The target is the bacterial ribonuclease VapC: MRFLIDTCVVAEWKRQRPEPAVLDWLDTLEREDMAFSILTVGELSKGILRLPEGPRRDELQAWLQELRDLYAPQILPLLFPEVEAWAEISAAAERNGTPVAAIDGLLAGTARAHGLTVATRNTVDFLPTGVPLFDPWTGAWHNR

The starting design is an 85-residue minibinder: SLVRELHRRLRDIAERYRDEYPGQPGATRMITRLVLAIVREYLAAGGSPREAHFAVSNFLSLFDEEEFPDLKEQLYAELERVLAE

Predicted starting complex, target first:
Amino acid sequence: MRFLIDTCVVAEWKRQRPEPAVLDWLDTLEREDMAFSILTVGELSKGILRLPEGPRRDELQAWLQELRDLYAPQILPLLFPEVEAWAEISAAAERNGTPVAAIDGLLAGTARAHGLTVATRNTVDFLPTGVPLFDPWTGAWHNR
Amino acid sequence: SLVRELHRRLRDIAERYRDEYPGQPGATRMITRLVLAIVREYLAAGGSPREAHFAVSNFLSLFDEEEFPDLKEQLYAELERVLAE
């Protein structure tokens, strides 16, 4: 595993007009290179449940179940290693006057606990965490 | 790996054909045949039917439903037959 894939990156697989750079980058990865937070699975589920009942919602629910089944070993929990890393990151960020939103801090804690780079469009939100970041829209790296 | 190559080959088909053949007669049948050839090769090499279905689902998202109104239904119908073999 090399990358913790954020929700915005996963969502590009189902966009009609995705950013080509993002899909091109995903095509360079083996399945085993990708990891997902359990929070990311939850965010995808929440987004799908906000859709009106109907064929599109049913289709996306089935797709999310396929992703969960195929990537089961790559879906990372929130247990002691992840939460303790989150606590360290959050405390340091708050001490420095740069607090981080809870979900972003927990993703950063998960990435640190597993030695992963966070792949996200929202690199600015993660900068105070100090974890390695990659933006597949721009090709930019941060906190290497 | 087989999985990465599967996704890459399907992506190449979408990039080649989604903009060149919108609304043309026979485009759905041609695209379906190309995709199923790739899927059959993947399965013959020991690939997982579940991976194939996931990859085709992502592939279909790249096509405009108005420009290719029958592609999803036809490709899924044929894919289900291939995966049941």

The site combines hydrophobic target residues, including W13, L23, W63, L67, L70 and Y71, with a loop from R15 to E19 and charged residues such as K14, D24, D27, E30, R31 and E59. The binder meets it mainly through helices 1 and 3. All structures and outcomes here are computed predictions, and none has been measured. Below, residues belong to the binder unless marked as the target's.

The first variant makes F54Y and N58P in helix 3. F54 sits among target W13, W63, E66, L67, L70 and Y71, while N58 touches target W13 and hydrogen-bonds to target W63. The result is a large predicted loss, with no reliable placement of the binder. Proline may disrupt the helix, and tyrosine's hydroxyl may be costly to bury.

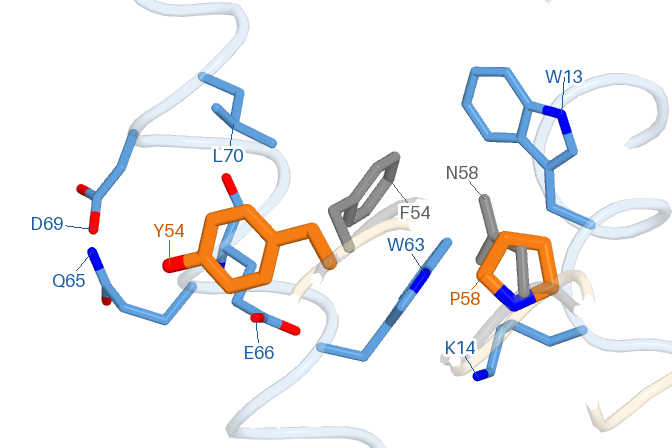
F54Y and N58P laid onto the earlier pose near target W13, W63 and L70, with old side chains gray, new ones orange and target residues blue. Each close-up shows one of several predicted models, with close polar atoms joined by dashes; the text counts only contacts that most of the models share.

E51R, S61Y, L62N and K72T alter residues that respectively pair with target R31, hydrogen-bond to target K14, touch target P18 and pair with target E59. A large predicted loss follows, and the binding mode becomes uncertain. Removing salt bridges and facing a target arginine with another arginine are plausible causes.

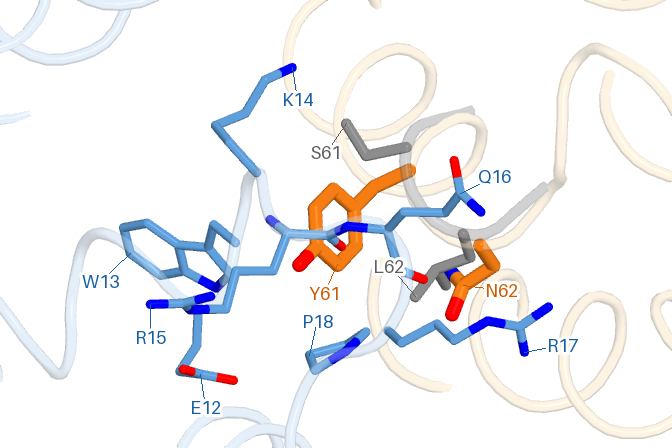
S61Y and L62N overlaid on the earlier pose, beside target K14 and P18.

H7R and R50A replace a histidine grazing target D27 and an arginine resting against target D69. They give a predicted gain, and this variant becomes the current lead. R7 hydrogen-bonds to the backbone of target L29, while A50 brushes target L70. Arginine's reach at position 7 may help, though neither mutation is tested alone.

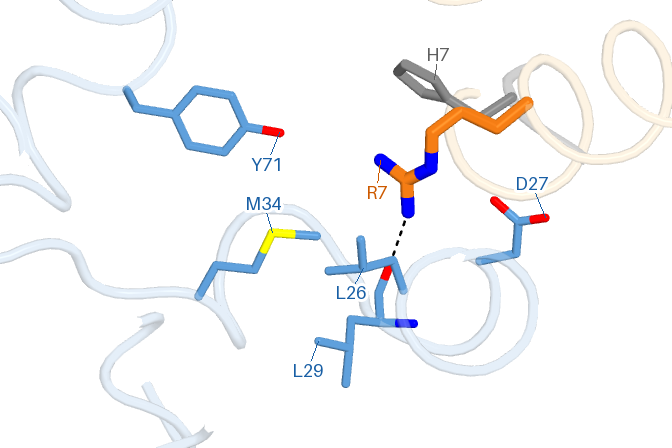
H7R near target L26, D27 and L29.

L6F and R33E change residues with no lasting target contact. The prediction is essentially unchanged, and neither is kept. The new side chains also stay off the target, which probably explains the indifference.

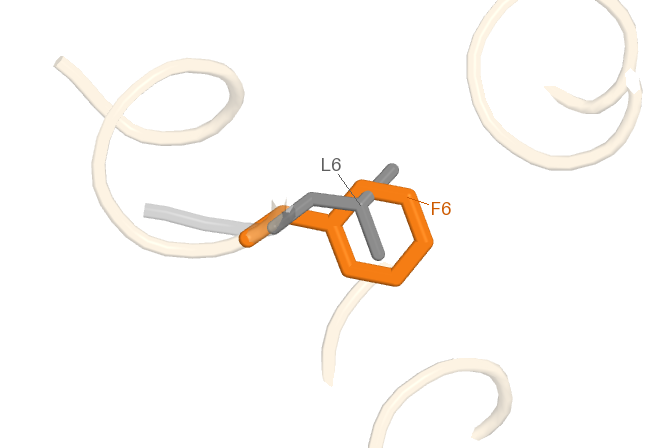
L6F, with no target residue close enough to draw.

Next come A50E, H53E, S61T and K72R, whose original residues meet target L70, E66, K14 and E59, respectively. This is a large predicted loss, leaving no dependable pose. The added glutamates may be repelled by target E66 and D69.

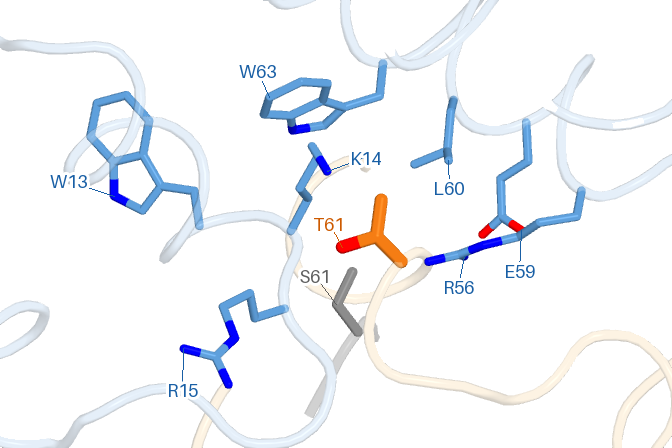
S61T near target K14, E59 and W63.

R11N, R18Q, M30L and L62M arrive together. R11 forms salt bridges with target D24 and D27 and touches target L23, R18 grazes target Q16, M30 has no steady contact, and L62 meets target P18. The variant shows a predicted loss. N11 only hydrogen-bonds to target D27, and its lost packing and charge pairing may outweigh M62's added reach to target L23.

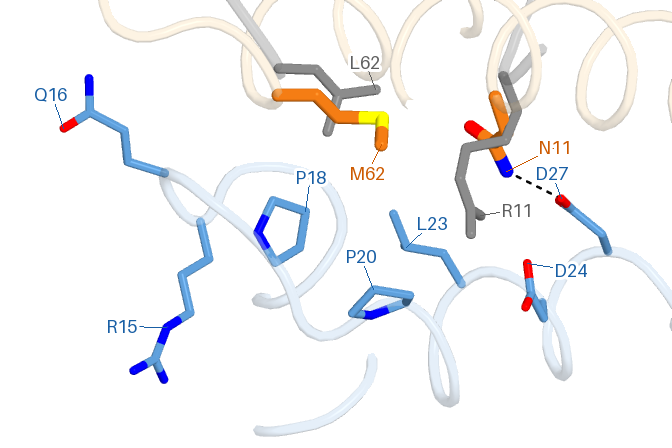
R11N and L62M with target P18, L23, D24 and D27.

R7Y, R29S, H53S and L62Y affect R7's bond to the backbone of target L29, the noncontacting R29, H53's contact with target E66 and L62's with target P18. The outcome is a predicted loss. S53 still bonds to target E66 and Y62 adds target L23, but Y7 merely skims target D27, so the missing backbone bond is a likely contributor.

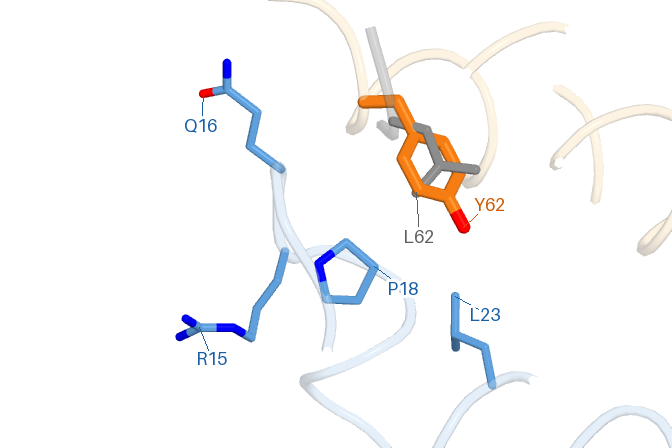
L62Y beside target P18 and L23.

In R11H, E15F, P22A and L62M, the outgoing R11 engages target L23, D24 and D27, and L62 touches target P18, while E15 and P22 hold no steady contact. The set brings a predicted gain and joins the current lead. H11 retains target L23 and hydrogen-bonds to target D27, F15 covers target P20 and L23, and M62 spans target P18 and L23. Broader hydrophobic coverage seems to compensate for the lost salt bridges.

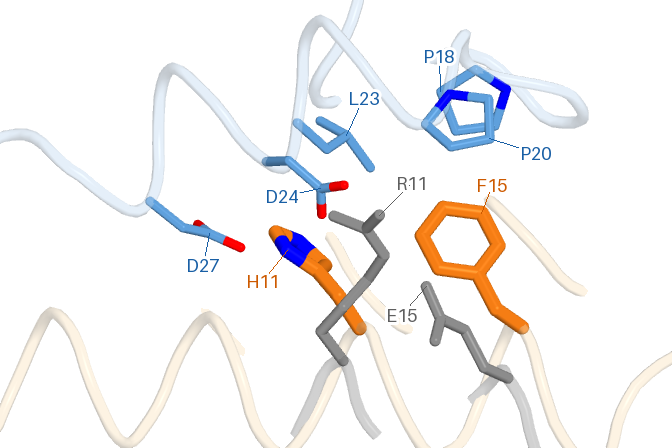
R11H and E15F with target P20, L23 and D27.

S1G, R18Q, A50P and F54Y change S1, bonded to target E30, R18, bonded to the backbone of target Q16, A50, near target L70, and F54 in its hydrophobic pocket. A large predicted loss results, without a trustworthy pose. As in the first variant, tyrosine accompanies a helix 3 proline, so their effects cannot be separated.

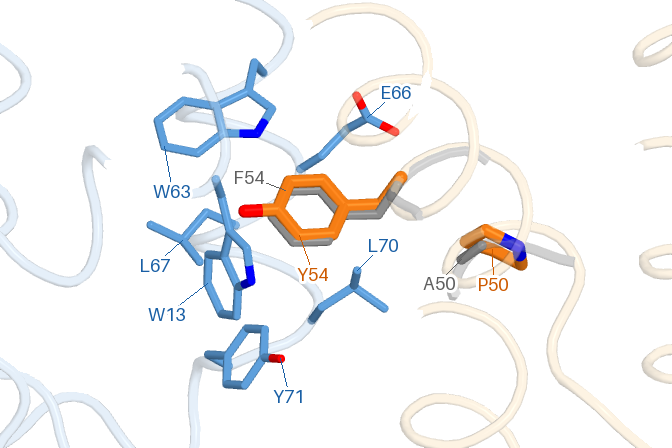
F54Y and A50P laid onto the earlier pose near target W13, W63 and L70.

Another variant carries S1A, R7K, F54W and Y76S. S1 bonds to target E30, F54 fills the pocket, and Y76 lacks steady contact. R7 now bonds to the backbone of target L26 and L29 and pairs with target D27. The predicted loss is large. W54 still occupies the pocket, but K7 makes only glancing contacts and S57 loses its bond to target K14. Lysine probably cannot reproduce arginine's hydrogen-bond network, and tryptophan's bulk may shift helix 3.

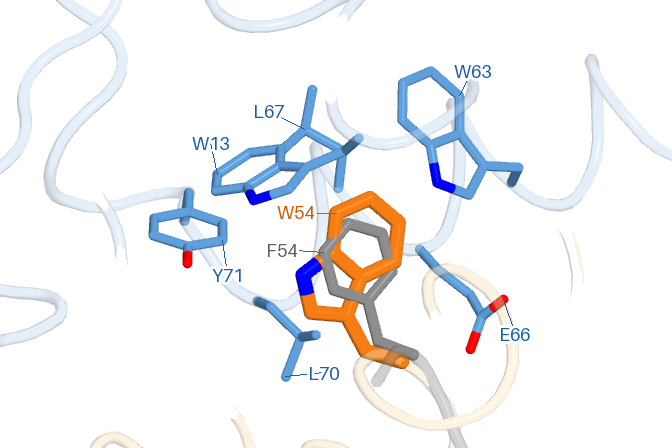
F54W among target W13, W63, L67, L70 and Y71.

V3T, A14G, R33E and E65P all replace residues without persistent target contacts. They produce a predicted gain and are carried forward. P65 lightly meets target Q16, and F15 extends to target P18, but these small changes do not clearly explain the result.

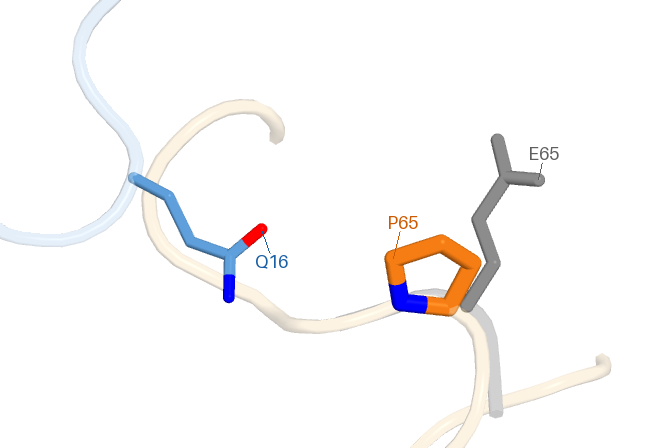
E65P near target Q16.

R7I, F15L, D19E and N58R act on R7's polar network, F15's hydrophobic patch, D19's salt bridge to target R17 and N58's contacts with target W13 and W63. The variant suffers a large predicted loss and cannot be placed reliably. Isoleucine's side chain cannot hydrogen-bond, and arginine may be too long for position 58.

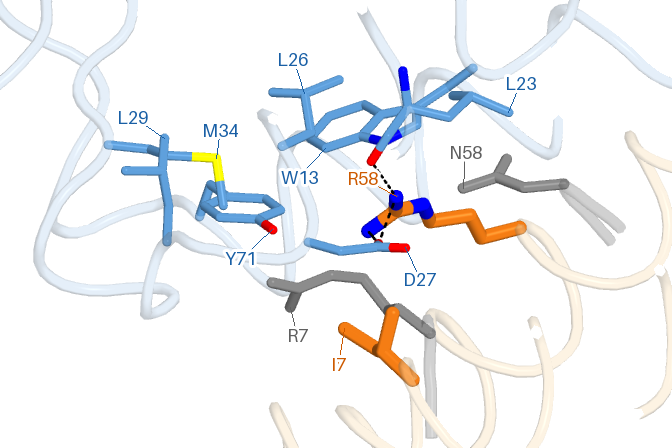
N58R and R7I with target W13, L26, D27 and L29.

R4F, D19E, F54Q and D64P follow. R4 lies along target D27 to E30 and pairs with that glutamate, D19 pairs with target R17, F54 holds the pocket, and D64 touches target Q16. Here the predicted loss is large and the pose unresolved. Putting a ring among polar partners and an amide among hydrophobic ones likely mismatches both surfaces.

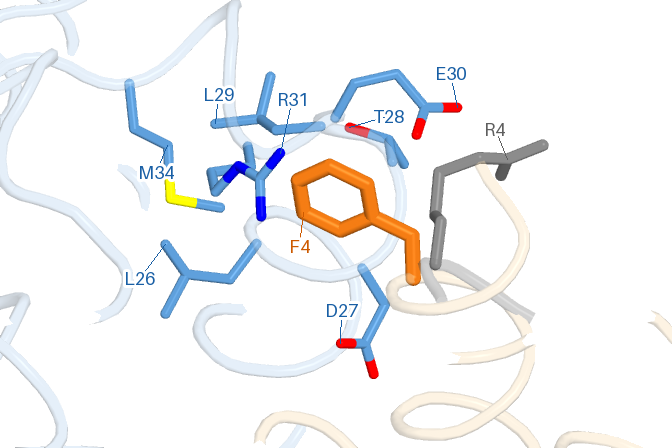
R4F overlaid on the earlier pose beside target D27, T28 and E30.

R18I, F54T, D64N and E67L replace R18 and D64, both against the target loop at Q16, along with the pocket residue F54 and the noncontacting E67. They lead to a large predicted loss with no settled binding mode. Threonine is probably too small to fill the space phenylalanine leaves.

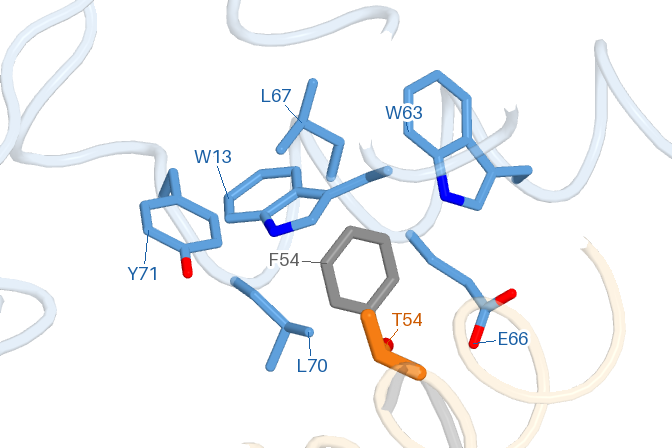
F54T laid onto the earlier pose among target W13, W63 and L70.

With E51Q, F54Q, N58F and M62L, the contacts at stake are with target R31, the pocket, target W13 and W63, and target P18, respectively. The prediction is a large loss, and no credible pose emerges. Helix 3 gives up a charge, its pocket ring and a hydrogen-bonding group at once, any of which could matter.

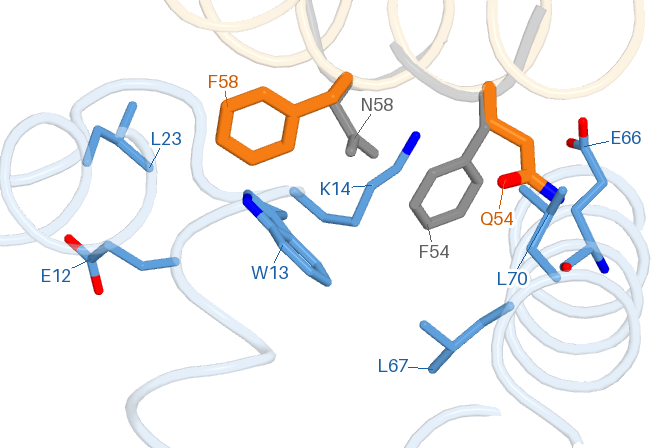
F54Q and N58F overlaid on the earlier pose near target W13, L67 and L70.

R7L, H11I, S61Q and M62S change R7 and H11, which both engage target D27, plus S61 at target K14 and M62 at target P18. A large predicted loss ensues, with placement uncertain. The aliphatic replacements presumably forfeit helix 1 hydrogen bonds, while serine offers little hydrophobic surface.

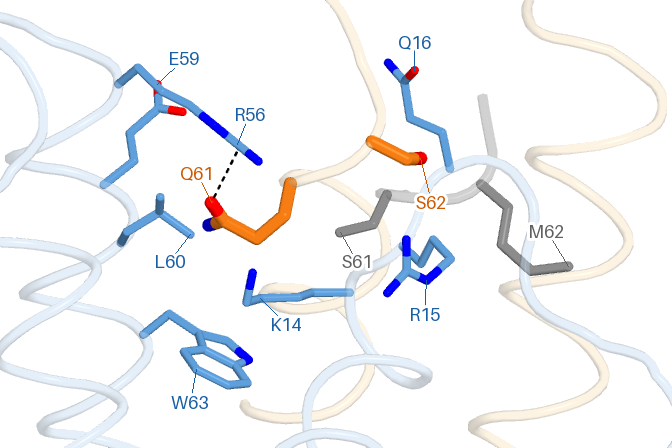
S61Q and M62S near target K14, R15 and Q16.

L2P, E67D, Q74E and E85Q involve no residue in steady contact with the target. The predicted result is about level, so the current lead stays. The replacements add no stable contacts, and R7's loss of its bond to target L26 appears tolerated.

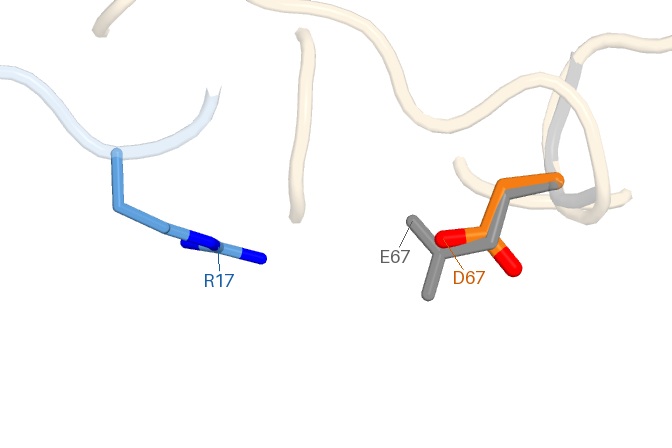
E67D near target R17.

L2P, Y21L, Y42S and E73P likewise alter residues without lasting target contacts. This combination yields a predicted gain and becomes the current lead. None of the new residues engages the target, and E51 stops touching target L70. The contacts do not explain the gain, though an effect on the binder's fold is possible.

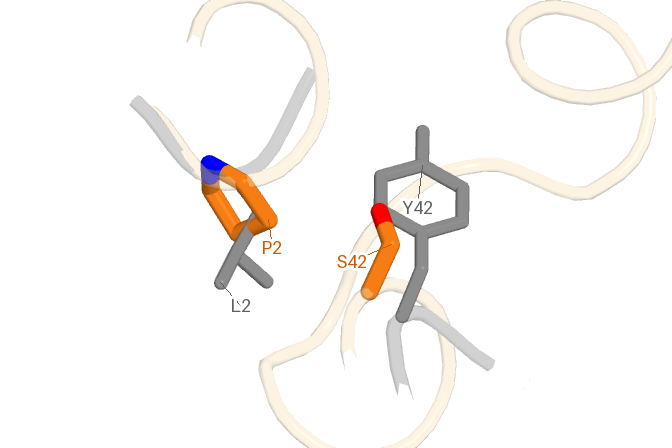
L2P and Y42S, with no target residue close enough to draw.

S1A, R7I, F15W and E51Y replace S1 at target E30, R7 at target L26, D27 and L29, F15 on its hydrophobic patch and E51 at target R31. The variant takes a large predicted loss and has no convincing pose. Stripping polar partners from both interface helices is a likely cause.

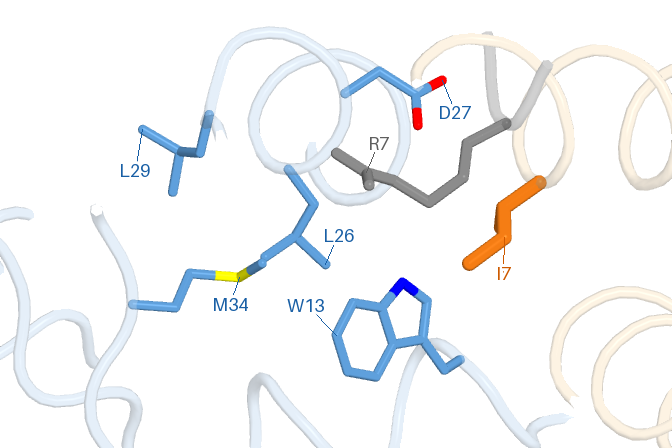
R7I near target L26, D27 and L29.

The best design overall, a large predicted gain over the start, is the lead that acquires L2P, Y21L, Y42S and E73P: SPTRELRRRLHDIGFRYRDELAGQPGATRMITELVLAIVRESLAAGGSPAEAHFAVSNFLSMFDPEEFPDLKPQLYAELERVLAE

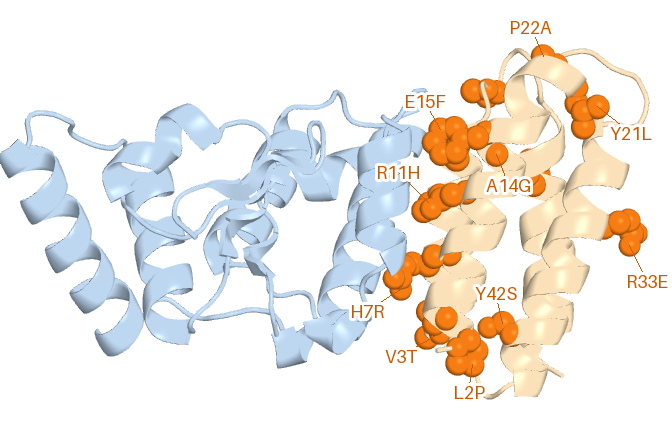
The final complex, with the target pale blue, the binder pale orange and side chains that differ from the start as orange spheres.

The predictions favor two hydrophobic contacts framed by polar ones. On helix 3, they prefer phenylalanine at 54 against target W13, W63, L67, L70 and Y71, supported by small hydrogen-bonding residues, N58 for target W63 and S61 for target K14. The second contact places F15 over target P18, P20 and L23, flanked by H11 and M62. Around these, they favor arginines at 4 and 7, which can engage both the backbone and the acids of target L26 to E30, with an acid at 51 for target R31 and lysine at 72 for target E59.

Every variant replacing F54, N58, S61, E51 or R7 shows a predicted loss, although always alongside other mutations, so individual requirements remain inferences. The predictions argue against prolines in helix 3, extra acids near target E66, and hydrophobic replacements for the polar anchors. Positions away from the target appear the most open to change.